Scientist: This site on a bacterial low molecular weight protein arginine phosphatase mixes small nonpolar patches with acidic and basic side chains. How does a 63-residue minibinder cover the one while accommodating the other?

The target is: MELLRVLFVCTGNICRSPMAEGLARHHAVRRGIPLSCASAGVGARSDLPASENGVQALRAKGVDIAEHRSQRIDGAQIEWADLIVAMEEEHRLAVREIPESTGKSVVLLSEWAGERPLGPGITDPIGGSPAEYARTADEIEGYIKRALARL

The starting binder is: QPREPSGEMSPLRFFRWLEDEQEEFLRRLARRRPGLSRREAEAAADRFGARRKRLYRRLRAAR

Structure prediction before any mutation:
Amino acid sequence: MELLRVLFVCTGNICRSPMAEGLARHHAVRRGIPLSCASAGVGARSDLPASENGVQALRAKGVDIAEHRSQRIDGAQIEWADLIVAMEEEHRLAVREIPESTGKSVVLLSEWAGERPLGPGITDPIGGSPAEYARTADEIEGYIKRALARL
Amino acid sequence: QPREPSGEMSPLRFFRWLEDEQEEFLRRLARRRPGLSRREAEAAADRFGARRKRLYRRLRAAR
């Protein structure tokens, strides 16, 4: 199996997509899958750390994303990617407005896991509680594990 | 720049606008409530963003 380059995309690249990147990298290593992971945001500002609740949610899983720095999605990252994985349908639509996305595979995380989406995507944690972030991290991890099992 | 999303905004334009609006919201909040914890401020910004995403979806669907 050749190296697969995956770009995870959300809005700000400080919550959902850094968690997806970290979980995908972690589980790919444990499964011996040659995966190269990155993440970006359709509205991101550069060089922000991941949300503290997201960092802690992943630490509870043995995954460290403390060194993550946010980046805005651009054509170079899209060209680098073999697969672009969006957290919500609206993120997929935003990526499709970027010309370099033409001809690229852009899927929701649930679709990559082999499931039919029931709503717009991964729920944005409202209110910012640690428990809400932990539930979001669990959901993302479940999809990541299923997606990697299919490779 | 409007404080509410428009159904006319493309998804890419909306998310870029939203990030700027959340940053400006945080700046105003810090000035009005200097004792507010970082966690409380982030939670408020998240609620602001979530409300704007829901509104945008409704406005876009109504077009």
């Amino acid at each position: 199996m050749e190296l697969l380059r995956v770009l995870f995309v959300c809005t700000g690249n400080i919550c959902r997509s850094p968690m997806a990147e970290g979980l995908a990298r972690h589980h790919a290593v444990r499964r011996g899958i040659p995966l190269s992971c990155a993440s970006a945001g359709v509205g991101a500002r550069s060089d922000l750390p991941a949300s503290e609740n997201g960092v802690q949610a992943l630490r509870a899983k043995g995954v460290d994303i403390a060194e993550h720095r946010s980046q805005r999605i651009d054509g170079a990252q899209i060209e680098w990617a073999d697969l672009i994985v969006a957290m919500e349908e609206e993120h997929r639509l935003a990526v499709r407005e970027i010309p370099e996305s033409t001809g690229k595979s852009v899927v929701l995380l649930s679709e990559w896991a082999g499931e039919r989406p029931l709503g717009p995507g991964i729920t944005d944690p409202i209110g910012g509680s640690p428990a809400e972030y932990a539930r979001t991290a669990d959901e993302i991890e479940g999809y990541i594990k299923r997606a990697l099992a299919r490779l | 720049q409007p404080r509410e999303p428009s159904g006319e905004m493309s998804p890419l334009r909306f998310f870029r606008w939203l990030e700027d609006e959340q940053e400006e919201f945080l700046r105003r909040l810090a000035r009005r409530r200097p004792g507010l914890s970082r966690r409380e401020a982030e939670a408020a910004a998240d609620r602001f963003g979530a409300r704007r995403k829901r509104l945008y979806r409704r406005l876009r669907a109504a077009r």

Colleague: Its two helices offer both nonpolar and charged groups. All structures and binding outcomes here are computed predictions, not measurements.

Scientist: Should I expect L12K+R16G+R54M+R60H in the binder to boost binding?

Colleague: No, expect a steep decline, with no reliable pose. Originally, L12 rests against target A94 and E97, R16 hydrogen-bonds to target V42's backbone, and R60 pairs with target E90. R54 has no steady partner. Several contacts are at stake, so blame can't be assigned.

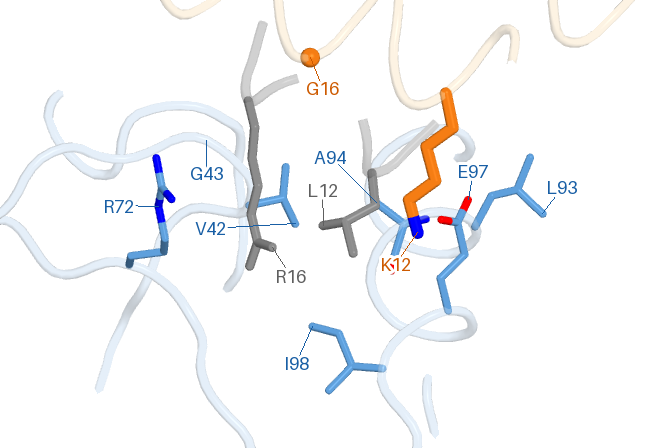
R16G and L12K superimposed on the earlier pose near target V42, R72, A94 and E97, with old side chains gray, new ones orange and target residues blue. In every panel, a dashed line is a polar contact in that particular model; the discussion ignores those that don't recur across predictions.

Scientist: How would P11T+R16K+A43G+R57H change the predicted interaction?

Colleague: It would weaken it greatly, leaving no dependable pose. The edits replace P11, which lies on target L93 and A94, R16 again, and R57, which forms a salt bridge with target E88. A43 only grazes the target, though glycine may loosen its helix.

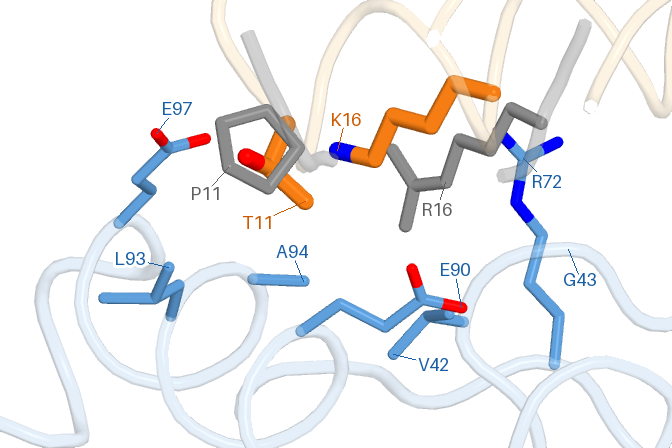
P11T and R16K near target V42, R72, L93 and A94.

Scientist: Is L12A a predicted gain-of-affinity substitution?

Colleague: No, predicted affinity falls sharply and the pose becomes uncertain. Alanine could still make the backbone hydrogen bond to target E97, so the likely loss is leucine's packing against target A94 and E97.

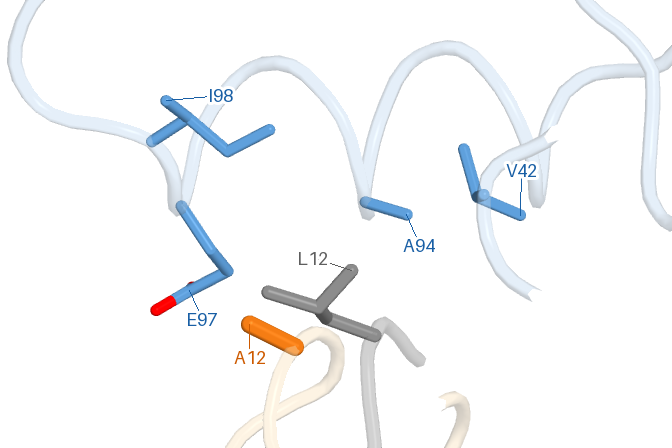
L12A near target A94, E97 and I98.

Scientist: Is the R52L variant expected to bind less well than the starting design?

Colleague: No, better binding is predicted, and it becomes the running best. Neither side chain steadily touches the target. Binder E19 gains packing on target A44, but any effect of this helix 2 edit is presumably indirect.

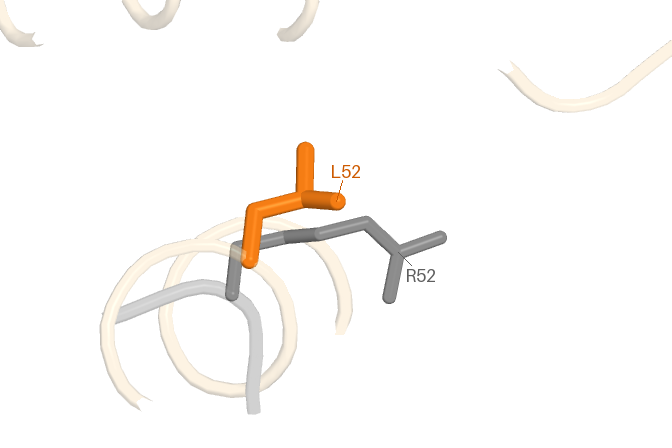
R52L, with no target residue close enough to draw.

Scientist: True or false: R60Y strengthens predicted binding.

Colleague: False; it is essentially unchanged, so R60 stays. In the running best, this arginine only brushes target L93, and tyrosine finds no steady partner. Binder E19 adds packing on target R72 without evident benefit.

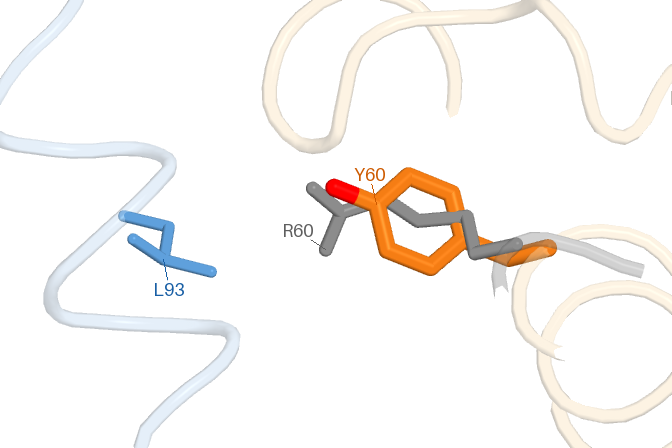
R60Y near target L93.

Scientist: Which better describes the A45V variant: a stronger predicted binder than the running best, or a weaker one?

Colleague: Neither; it is modelled as equivalent and isn't kept. Valine just reaches target R45, where alanine had no steady contact, and binder K53 gains a hydrogen bond to target T11. Neither addition seems to matter much.

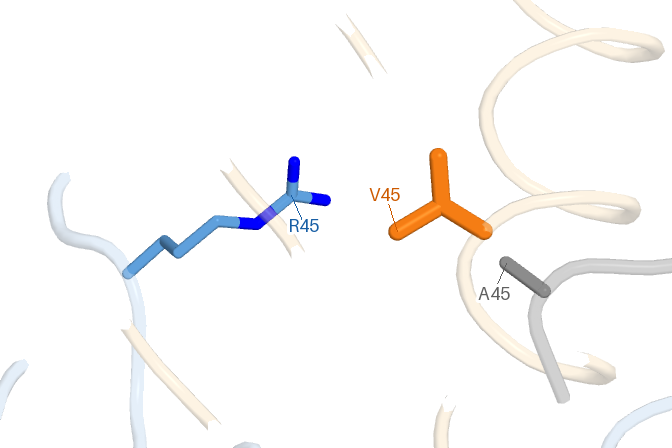
Binder A45V near target R45.

Scientist: Should I expect L12M+E19P+R38N+Y56F to boost binding?

Colleague: No, expect a large decline and no trustworthy pose. R38 and Y56 make only glancing contacts, but L12 is replaced, and so is E19, which lies over target G43 and A44 and pairs with target R72. Proline removes that charge and may distort helix 1. Methionine can't be judged separately.

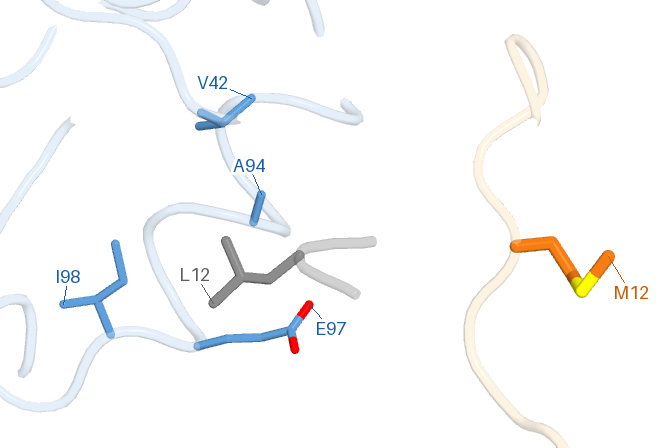
L12M superimposed on the earlier pose near target A94, E97 and I98.

Scientist: How would L12E change the predicted interaction?

Colleague: It would weaken it severely, with no settled pose. A carboxylate would replace leucine beside target A94 and the acidic E97. Repulsion may contribute, but since alanine also fares badly, lost nonpolar packing is the simpler inference.

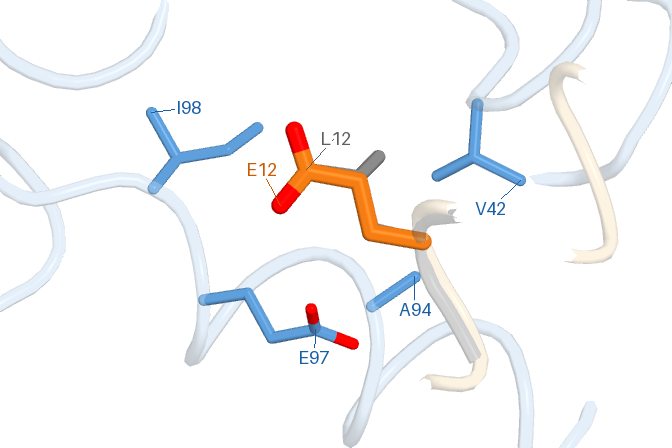
L12E superimposed on the earlier pose near target A94 and E97.

Scientist: Is L12A+R13Q+E19I+A45V a predicted gain-of-affinity substitution set?

Colleague: No, predicted affinity drops far, and no pose is convincing. L12A alone could account for that, while isoleucine also cannot keep E19's salt bridge to target R72. We learn little about the peripheral R13Q and A45V.

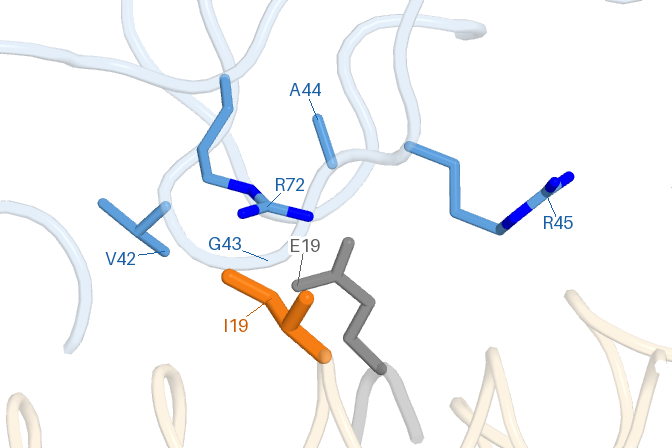
E19I near target G43, A44 and R72.

Scientist: Is the A43V variant predicted to bind less well than the running best?

Colleague: No, comparable binding is expected, and A43 stays. Either residue merely skims target G127. Binder R47 gains a hydrogen bond to that glycine's backbone and E19 packs against target R72, without a net gain.

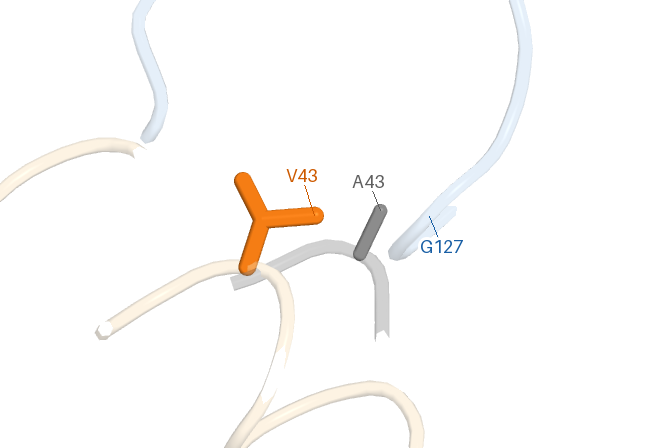
A43V near target G127.

Scientist: True or false: P11M+R16Y+A43V+D46L strengthens predicted binding.

Colleague: False; predicted binding gets weaker, so the set is dropped. M11 keeps proline's contacts and adds target E90 and E97, while L46 adds target I14 to the existing I126 contact. Y16 still leans on target R72 but loses arginine's hydrogen bond to target V42. That loss might matter, but it isn't isolated.

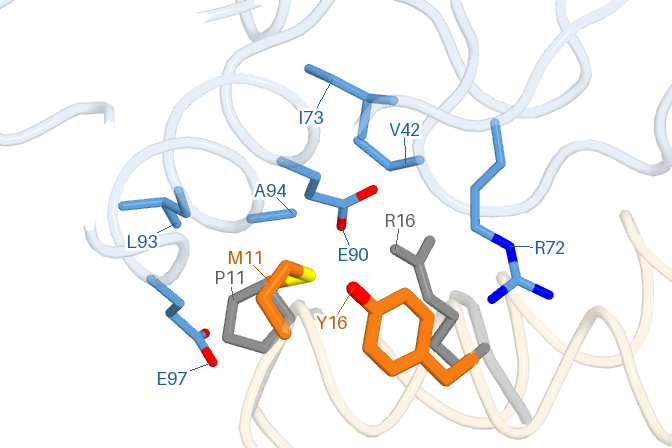
P11M and R16Y near target V42, R72, E90 and L93.

Scientist: Which better describes R13Q+D20A+A45V+F48Y: a stronger predicted binder than the running best, or a weaker one?

Colleague: A stronger one in the model, and all four edits carry forward. Q13 grazes target E97 as arginine did, V45 brushes target R45, and positions 20 and 48 still lack steady contacts. Elsewhere, binder L12 reaches target I98 and binder E42 forms a salt bridge with target R45. Those may help, but no single edit earns the credit, and A45V alone was neutral.

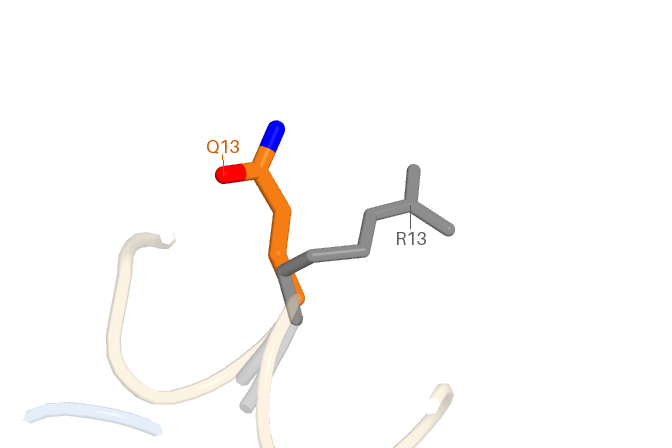
R13Q, with no target residue close enough to draw.

Scientist: Should I expect P11N+L12A+E19R+K53Y to boost binding?

Colleague: No, expect a major decline, without a reliable pose. Besides repeating L12A and replacing P11's packing ring, this puts a positive charge where E19 paired with target R72. K53's links to target T11 and D124 are also at stake, but tyrosine's own effect is hidden.

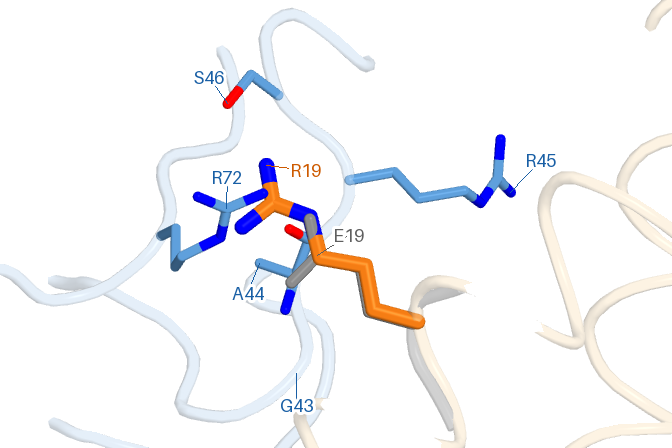
E19R superimposed on the earlier pose near target R45 and R72.

Scientist: How would L12K+D46V+K53Q+R57L change the predicted interaction?

Colleague: It would weaken it drastically, leaving the pose unresolved. L12 is lost again, and D46, which lies against target I126, is replaced. Neutral side chains also cannot keep K53's salt bridge to target D124 or R57's to target E88 and E90. Their shares can't be separated.

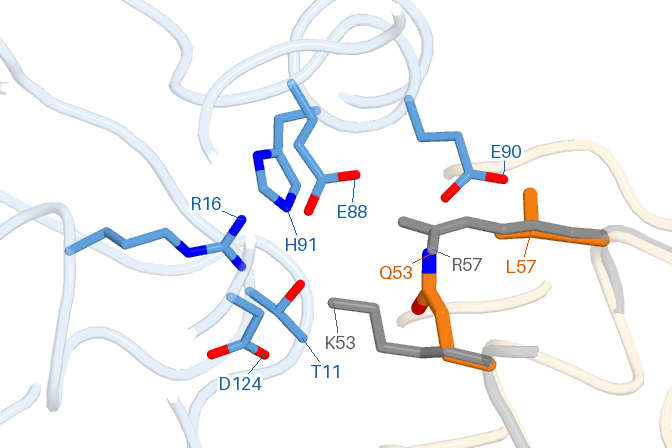
K53Q and R57L superimposed on the earlier pose near target E88, E90 and D124.

Scientist: Is K53F a predicted gain-of-affinity substitution?

Colleague: Yes, predicted affinity improves, making this the running best. Lysine bonded to target T11 and D124 but sat near the positive target R16. Phenylalanine instead lies against target E88 and E90. Binder R57 trades packing on target E90 for P120, keeping its salt bridges, and R47 settles on target G127. Added packing and relief from repulsion plausibly outweigh the lost polar bonds.

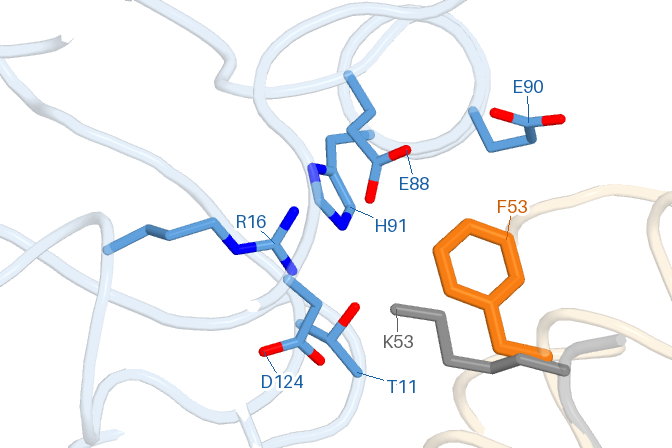
K53F near target T11, R16, E88, E90 and D124.

Scientist: Is the E19N variant expected to bind less well than the running best?

Colleague: Yes, much weaker binding is predicted, so E19 stays. The binder adopts a different pose, with N19 hydrogen-bonding to target D82 and S105 and resting on K104. Shorter and uncharged, asparagine cannot form the salt bridge to target R72, which probably helps fix the original placement.

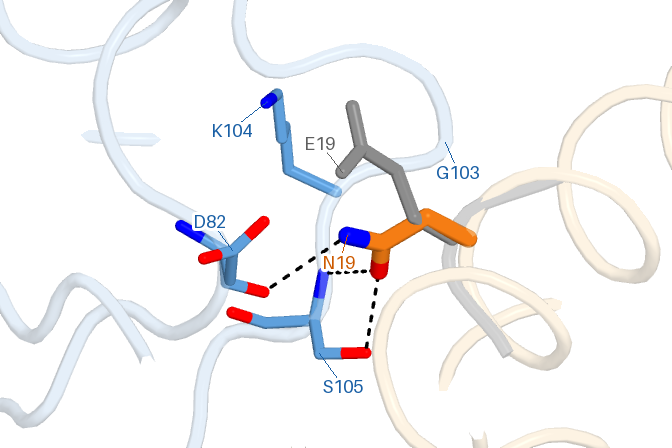
E19N near target D82, K104 and S105, with the two binders superimposed.

Scientist: True or false: L12I+F15I+L18I+E19H strengthens predicted binding.

Colleague: False; predicted binding gets far weaker, with no credible pose. L18 barely meets the target, but F15 spans target T11, V42, E90, H91 and A94, which the smaller isoleucine may not cover. L12 and E19 also change, and beta-branched isoleucines suit helices less well, so the cause is ambiguous.

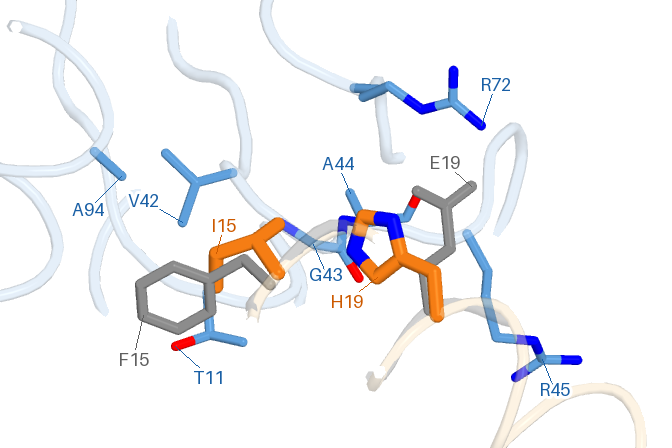
F15I and E19H superimposed on the earlier pose near target T11, V42, R72 and A94.

Scientist: Which design is best overall?

Colleague: The one carrying R13Q+D20A+A45V+F48Y+R52L+K53F. It has a confidently modelled interface and is predicted to bind far better than the start.

Its sequence is: QPREPSGEMSPLQFFRWLEAEQEEFLRRLARRRPGLSRREAEAAVDRYGARLFRLYRRLRAAR

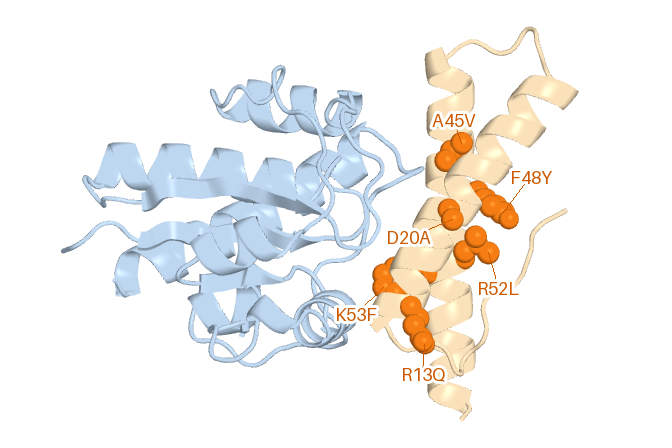
The final complex, with the target pale blue, the binder pale orange and side chains that differ from the start as orange spheres.

Scientist: What does this target want from a binder?

Colleague: The predictions most clearly favor leucine at binder position 12, against target A94, E97 and I98, and glutamate at 19, paired with target R72. At 53 they prefer phenylalanine to lysine, despite the acidic neighbors.

The modelled interface also uses P11 and the aromatic F15 for packing, positive R57 against target E88 and E90, and negative E42 against target R45, though none is tested alone. Binder positions 43, 45 and 60 tolerate the single edits tried.

The predictions argue against shrinking or charging position 12, removing the acid at 19, and assuming that extra contacts make a better design.